The target was Ram2, the alpha subunit shared by protein farnesyltransferase and geranylgeranyltransferase type-1 in Saccharomyces cerevisiae. The site was a helical surface mixing charged and hydrophobic side chains, and the binder was a 124-residue nanobody, numbered sequentially here rather than by an antibody scheme.

Target sequence: MEEYDYSDVKPLPIETDLQDELCRIMYTEDYKRLMGLARALISLNELSPRALQLTAEIIDVAPAFYTIWNYRFNIVRHMMSESEDTVLYLNKELDWLDEVTLNNPKNYQIWSYRQSLLKLHPSPSFKRELPILKLMIDDDSKNYHVWSYRKWCCLFFSDFQHELAYASDLIETDIYNNSAWTHRMFYWVNAKDVISKVELADELQFIMDKIQLVPQNISPWTYLRGFQELFHDRLQWDSKVVDFATTFIGDVLSLPIGSPEDLPEIESSYALEFLAYHWGADPCTRDNAVKAYSLLAIKYDPIRKNLWHHKINNLN

Starting nanobody: QVQLVESGGGMVQPGGSLRLSCAASGFIFSIYAMSWVRRAPGKGPEWVSTISGSGGSTSYADSVKGRFTISRDNAKNTLYLQMNSLKPEDTALYYCARDLTTYWDSSGSEFDYWGQGTQVTVSS

Modelled complex:
Amino acid sequence: MEEYDYSDVKPLPIETDLQDELCRIMYTEDYKRLMGLARALISLNELSPRALQLTAEIIDVAPAFYTIWNYRFNIVRHMMSESEDTVLYLNKELDWLDEVTLNNPKNYQIWSYRQSLLKLHPSPSFKRELPILKLMIDDDSKNYHVWSYRKWCCLFFSDFQHELAYASDLIETDIYNNSAWTHRMFYWVNAKDVISKVELADELQFIMDKIQLVPQNISPWTYLRGFQELFHDRLQWDSKVVDFATTFIGDVLSLPIGSPEDLPEIESSYALEFLAYHWGADPCTRDNAVKAYSLLAIKYDPIRKNLWHHKINNLN
Amino acid sequence: QVQLVESGGGMVQPGGSLRLSCAASGFIFSIYAMSWVRRAPGKGPEWVSTISGSGGSTSYADSVKGRFTISRDNAKNTLYLQMNSLKPEDTALYYCARDLTTYWDSSGSEFDYWGQGTQVTVSS
């Protein structure tokens, strides 16, 4: 850790702002000094090694402070332009950022700063990003900001070659991981201009296999609905998915709607919801949709009964 | 600042053994694969061995299989190469390299940082 001399710098005090004052009641004198020095150096537009080190110290204690991240970026951009090896300079900054990420796993500003570094980088590498991304997803497989950054990388590099296999691996590890299902959809929407009939058939089989394993898992049902909506014109799945979904509800649609006690258990309320949505899109099948929503309201998902009644009203 | 510092080289007779070390600093050592690469006199670089970030997977060039063992100590940020049954053709400058290969992606090795190397000389 480098130590710098700031004796020539007069720390600038915080101007009064009621919200800022309330937030800072708990801050130490060391924190107040660091921020005072930072305000002074920002005011001077000093883009120096000591200013860079100061931003690192402030980020260590206050990683959510946007102004310090912006100041650090300006310092890095300036100093890299004077560097003989721009690639090495920015790779060192990314290595420093990896350590900050490990210590602050829920801070989204790290990922925004990382995007800015990659945009500045003369030779960025998606392979170089993968170790920290894996570490962070292994730590929290539902971290929205890390997933958003990975998606951004795929688009920035125009490189999706590992993403289907990666999503598949995460689904094998935890079939309930909705972030992995969402990333699988992101792949199909963005990775290819043309998706073959074989690929679409294989994907339907993948979805049906995962539903069969755990029929009451909402993630693959939501995924199936979204996939069908996006690729419907290229799919002839309608009878196949209806037949498949029907296997999870037995013959409940042939029974009169009565008391909840008179209705059988079903393997998946999400199958019933999927069928209701599917049938509601066609006037010829709207009576089936009304009955399916009614059954959801009465027995199979009564917690959301107001939603189902709303859906029925919209069909009429 | 990323640094890779090799040590443990020296002169040894054929059939002898050496243990190379590489001290790593300035990055999260445990999440990166690490490789040994060697450069014999008058020749280009030759990949020797790779170990995954966790240490769970290893691979070796055919020329060293059964004689060399790569290992790592993630608590000490140190990479090792145990070299047994050394031959004169193993004479080279041995480099420690940070390898961007992930344990589930085998599409090829890419090294972004190298040490200065440690000399191994095998002669009678």
């Amino acid at each position: 850790m480098e130590e710098y001399d700031y004796s020539d710098v007069k720390p600038l005090p915080i101007e009064t702002d009621l919200q800022d004052e309330l937030c800072r009641i708990m801050y130490t004198e060391d924190y107040k000094r660091l921020m005072g020095l930072a305000r002074a150096l920002i005011s001077l537009n000093e883009l120096s090694p000591r200013a860079l080190q100061l931003t690192a110290e402030i980020i260590d204690v206050a990683p959510a402070f946007y102004t310090i991240w912006n100041y650090r970026f300006n310092i890095v951009r300036h100093m890299m332009s004077e560097s003989e090896d721009t690639v090495l300079y920015l790779n060192k900054e990314l290595d420093w950022l990896d350590e900050v990420t490990l210590n602050n796993p829920k801070n989204y500003q790290i990922w925004s700063y990382r995007q800015s570094l990659l945009k500045l980088h003369p030779s960025p590498s998606f392979k170089r990003e993968l170790p920290i991304l894996k570490l962070m997803i292994d730590d929290d497989s539902k971290n929205y900001h890390v997933w958003s950054y990975r998606k951004w990388c795929c688009l920035f590099f125009s490189d999706f070659q590992h993403e289907l296999a990666y999503a598949s691996d995460l689904i094998e590890t935890d079939i309930y991981n909705n972030s992995a299902w969402t990333h699988r959809m992101f792949y199909w929407v963005n990775a290819k201009d043309v998706i073959s009939k074989v690929e679409l058939a294989d994907e339907l089989q993948f979805i049906m296999d995962k539903i069969q394993l755990v029929p009451q898992n909402i993630s693959p049902w939501t995924y199936l609905r979204g996939f069908q909506e996006l690729f419907h014109d290229r799919l002839q799945w309608d009878s196949k998915v209806v037949d498949f979904a029907t296997t999870f509800i037995g013959d409940v649609l042939s029974l009169p709607i009565g008391s909840p006690e008179d209705l059988p258990e079903i393997e998946s309320s999400y199958a019933l919801e999927f069928l209701a949505y599917h049938w509601g899109a066609d006037p010829c099948t709207r009576d089936n949709a009304v009955k399916a929503y009614s059954l959801l309201a009465i027995k199979y998902d009564p917690i959301r009964k107001n939603l189902w009644h709303h859906k029925i009203n919209n069909l009429n | 600042q990323v640094q890779l510092v090799e040590s443990g080289g020296g002169m040894v007779q054929p059939g002898g053994s050496l243990r190379l070390s590489c001290a790593a600093s300035g990055f999260i050592f445990s999440i990166y694969a690490m490789s040994w690469v060697r450069r014999a006199p008058g020749k280009g670089p030759e990949w020797v061995s790779t170990i995954s970030g966790s240490g769970g997977s290893t691979s070796y060039a055919d020329s060293v299989k059964g004689r060399f063992t790569i290992s790592r100590d993630n608590a000490k940020n140190t990479l090792y190469l145990q070299m047994n049954s050394l031959k004169p053709e193993d004479t080279a400058l041995y480099y420690c390299a940070r390898d961007l290969t992930t344990y589930w992606d085998s599409s090829g090795s890419e090294f972004d940082y190298w040490g200065q190397g440690t000399q191994v000389t095998v002669s009678s």

Initially, CDR1 lay against target D98, E99, L102, P131, I132 and L135, while CDR3 reached target D95, K127, R128, L130 and H162, among others. All structures and outcomes were computed, and none was checked by experiment. Each mutant was compared with its parent, the best design up to that point.

The first mutant was I31R/Y32D in CDR1, where I31 rested on target P131, I132 and L135, and Y32 touched P131 and hydrogen-bonded to D98. It was predicted to bind more weakly and was dropped. No reliable pose emerged, perhaps because two charges suited this largely hydrophobic patch poorly.

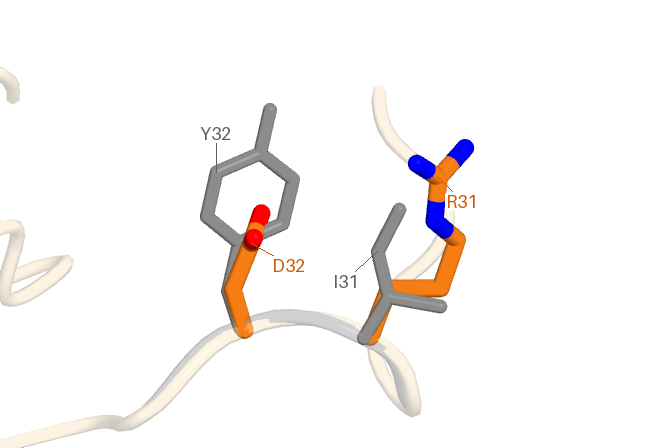
I31R/Y32D is overlaid with old side chains gray and new ones orange; target residues, blue in these close-ups, are too distant to appear. Only one of the repeated predictions is pictured each time, with dashes for its possible hydrogen bonds; the text counts only contacts that most of the models share.

T102P/Y103L/W104Y changed CDR3 residues that touched, respectively, target L130, K134 and the H162/Y166 pair. The result was a predicted loss, so the parent stayed. The binder could not be placed with confidence, leaving the responsible change unclear.

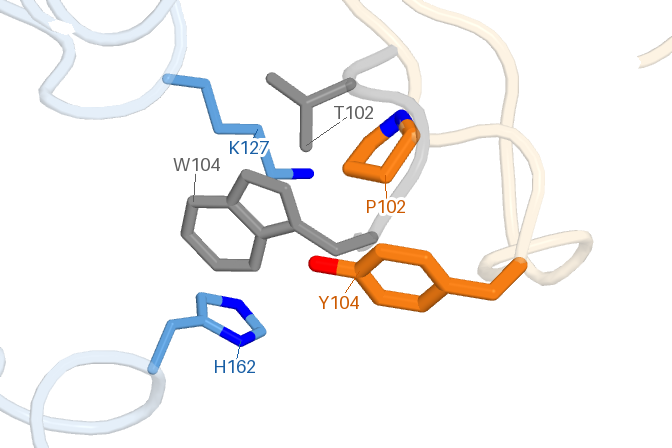
W104Y and T102P are overlaid beside target K127 and H162.

F27Y/W104Y replaced the same tryptophan along with CDR1's F27, which grazed target E99. This gave a slight predicted gain and became the parent. Y27 still only grazed E99 and Y104 had no stable partner, so the contacts did not explain the gain.

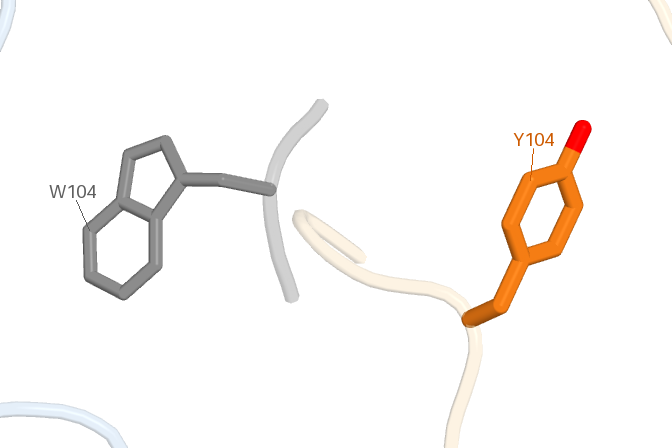
W104Y is overlaid with no target residue in range.

Y27F/G53W reverted the residue near target E99 and enlarged a CDR2 glycine that had no lasting contact. It was predicted to be slightly deleterious and was discarded. W53 reached target K134, but binder I28 lost its packing on target D98, E99 and L102, which may have outweighed the additions.

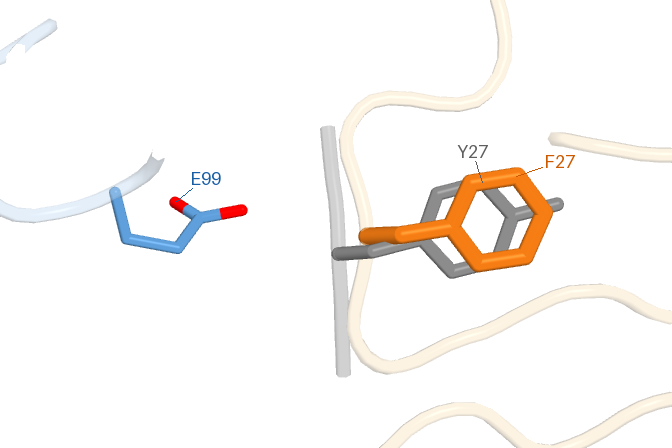
Y27F is shown beside target E99.

Y27F/I28F paired that reversion with a change to I28, the CDR1 residue lying on target D98, E99 and L102. A large predicted loss ruled it out, and no dependable pose remained. Since the previous mutant carried Y27F at little cost, the bulky ring at 28 was the likelier cause.

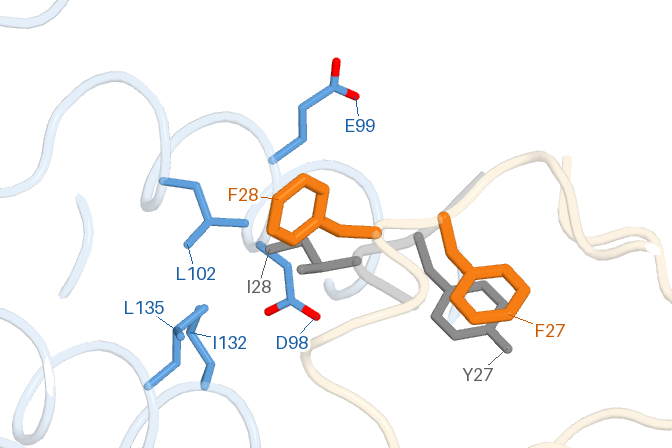
I28F/Y27F is shown with target D98, E99, L102, I132 and L135.

Y27F/I28L put leucine where I28 met those same three target residues. This was predicted to impair binding and was not kept. L28 retained all three partners and contacts appeared elsewhere, so the reason was not evident.

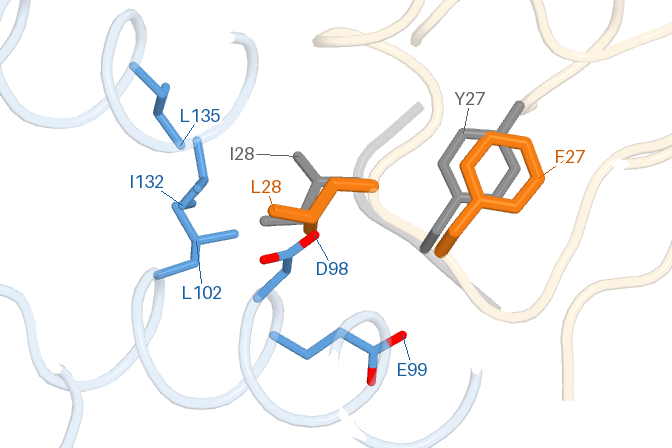
I28L/Y27F is shown with target D98, E99, L102, I132 and L135.

Y27F/G53Y combined the reversion near target E99 with tyrosine at the noncontacting glycine. Predicted binding was slightly weaker, and the parent stood. Y53 lay against target K134 and binder Y104 hydrogen-bonded to target D169, yet these additions brought no net benefit.

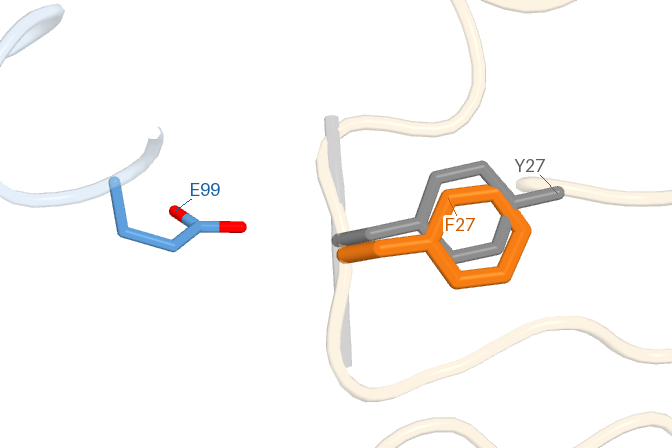
Y27F appears next to target E99.

Y27F/T102P/D105E/S106A/S107L mostly reworked CDR3, where T102 sat on target L130, D105 skimmed H162, S107 skimmed K127 and S106 had no regular partner. It was predicted to bind slightly more tightly, and all five changes were carried forward. P102 touched both target K127 and L130, and E105 formed a salt bridge with K127. Glutamate's longer reach plausibly helped, though this mutant did not isolate it.

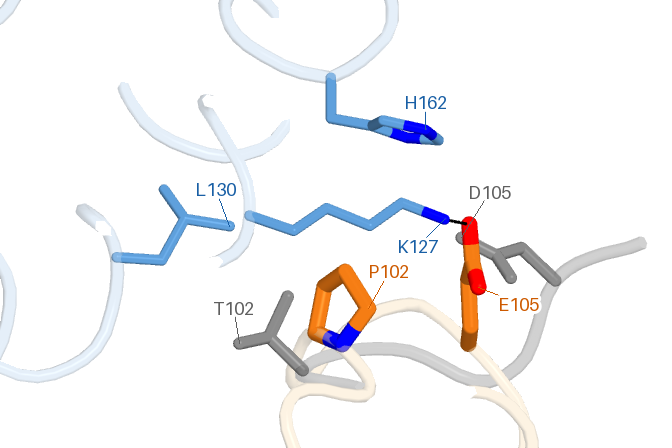
T102P and D105E are shown with target K127, L130 and H162.

I28L/S30K revisited the isoleucine on target D98, E99 and L102, together with a nearby serine lacking steady contact. The pair was predicted to be beneficial and became the parent. L28 kept those partners, K30 leaned on target L102, and binder F27 gained packing on target D95. Because leucine had fared poorly earlier, lysine's aliphatic stem may have supplied the benefit, although the background also differed.

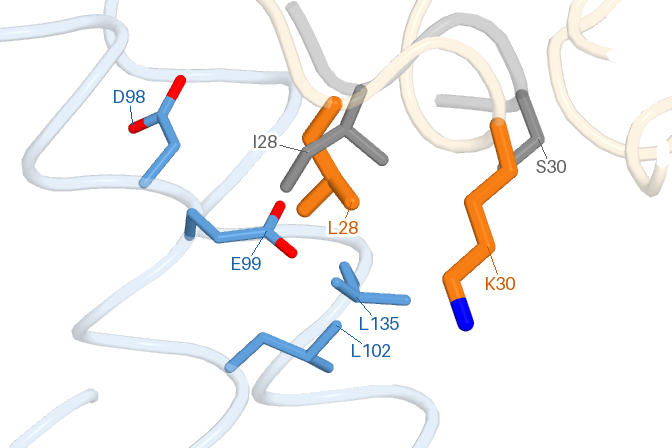
I28L/S30K is shown with target D98, E99, L102 and L135.

S54E/P102F changed a CDR2 serine with no stable contact and the proline resting on target K127. It was rejected as a predicted loss. E54 only brushed target K134, F102 found no lasting partner, and binder E105 lost its bridge to K127, suggesting that the loop had shifted unfavorably.

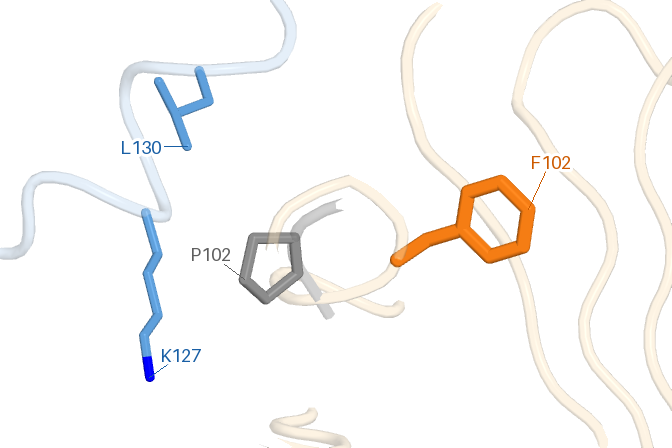
P102F is shown with target K127 and L130.

E105D, on its own, shortened the acid paired with target K127. This mutant was predicted to bind far more weakly and was dropped. It had no trustworthy pose; in this parent, the salt bridge may have needed the extra methylene.

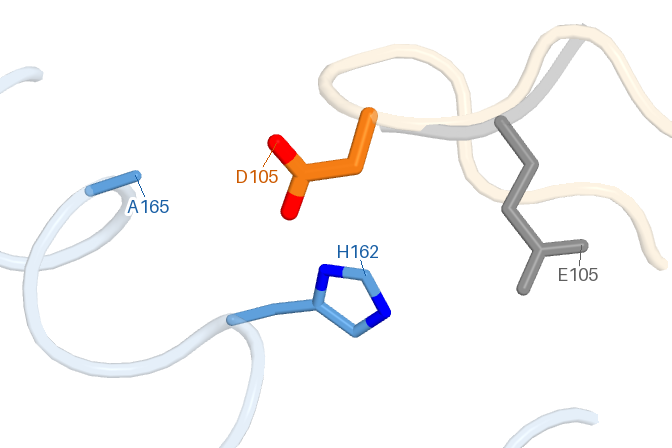
E105D is overlaid near target H162 and A165.

Y32W/E105D shortened that acid again while replacing the tyrosine that hydrogen-bonded to target D98 and touched P131. Together they were predicted to improve binding, and both were kept. W32 covered target R128 and P131, D105 had no steady partner, and binder Y104 and Y113 gained packing on target L130 and L88, respectively. Given the result for E105D alone, the credit went to tryptophan, whose broad ring probably suited the proline and arginine surfaces.

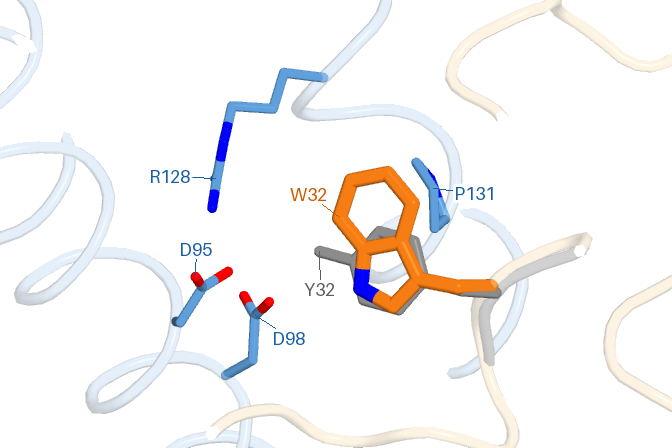
Y32W is shown with target D95, D98, R128 and P131.

S52R/S54E/P102T/Y103P/S109T spanned CDR2 and CDR3. P102 had lain on target K127 and L130, Y103 had grazed Y166, and the serines had no persistent contacts. A predicted gain made this the parent. The new residues touched the target lightly at most, but binder Y104 left target L130 for A165 and D169, hydrogen-bonding to the latter. That repositioning may have helped, though no single change could be credited.

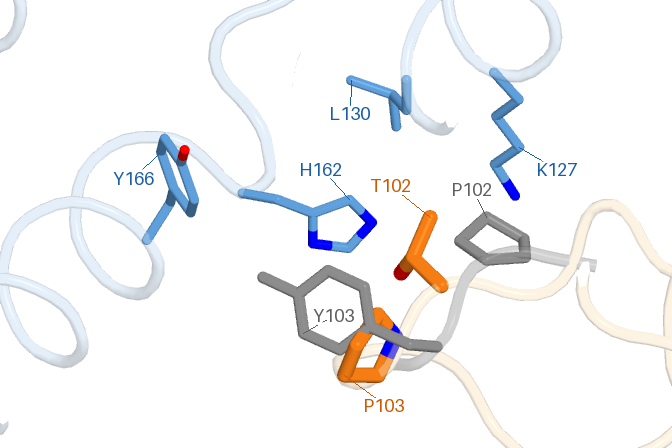
P102T and Y103P are shown with target K127, L130, H162 and Y166.

S35A/G53S altered two residues without stable target contacts. It was predicted to be neutral and was not adopted. Neither new residue engaged the target. Binder E54 gained a salt bridge to target K134, possibly offset by nearby like charges and by binder K30 leaving target L102.

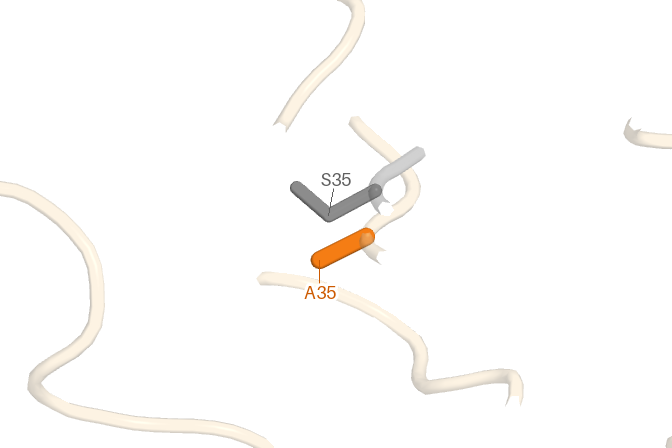
S35A is shown with no target residue in range.

T101S/T102M replaced one threonine with no regular partner and another that skimmed target K127, L130 and H162. The predicted effect was deleterious, so the parent remained. M102 packed against all three, but binder K30 lost target L102, and binder D105 lost a bridge it had by then formed with K127. Methionine may have crowded that charge pair.

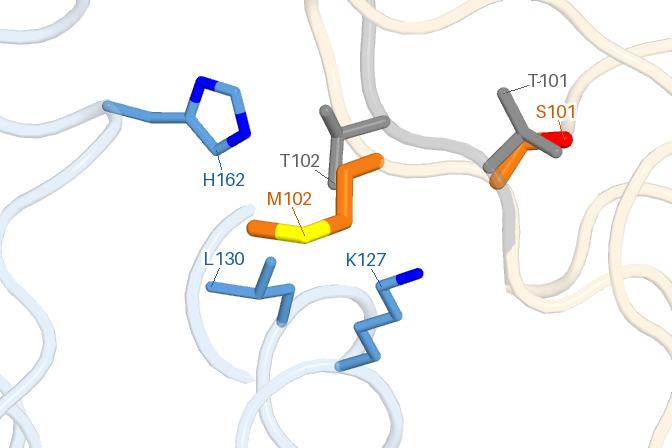
T102M/T101S is shown with target K127, L130 and H162.

G53S/G56S/S59Y changed three CDR2 residues that made no sustained contact. A slight predicted gain followed, and the changes were retained. None engaged the target, although binder Y113 regained a hydrogen bond to target D95. Any benefit was presumably indirect, perhaps from a stiffer loop with fewer glycines.

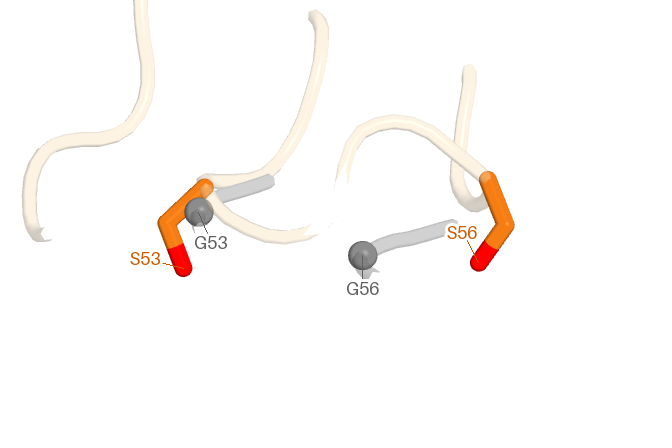
G53S and G56S are shown with no target residue in range.

That mutant was the best overall, with a confidently modelled interface, and was predicted to bind far more tightly than the starting nanobody.

Final sequence: QVQLVESGGGMVQPGGSLRLSCAASGFLFKIWAMSWVRRAPGKGPEWVSTIRSEGSSTYYADSVKGRFTISRDNAKNTLYLQMNSLKPEDTALYYCARDLTTPYDALGTEFDYWGQGTQVTVSS

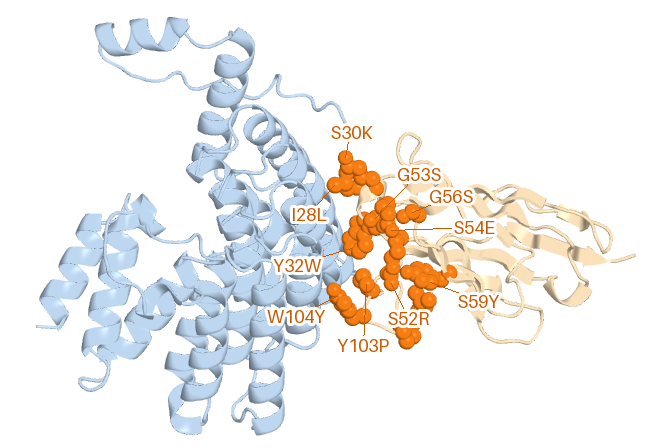
The final complex has the target in pale blue, the binder in pale orange and side chains differing from the start as orange spheres.

Taken together, the predictions favored hydrophobic packing from CDR1: I31 on target P131, I132 and L135, a large aromatic at 32 against R128 and P131, and an aliphatic residue at 28, supported by K30, over L102. In CDR3 they favored complementary charges, with binder R98 facing target D95, binder D105 and E110 facing target K127, and binder D112 facing target R128. Binder tyrosines at 104 and 113 added hydrogen bonds to target D169 and D95.

The predictions disfavored mutants with charges at binder 31 and 32, phenylalanine at 28, large side chains at 102 and, mildly, aromatics at 53, though each came with other changes. Extra contacts were a poor trade when existing ones near target L102 or K127 were lost, and shortening the acid at 105 was tolerated only alongside W32.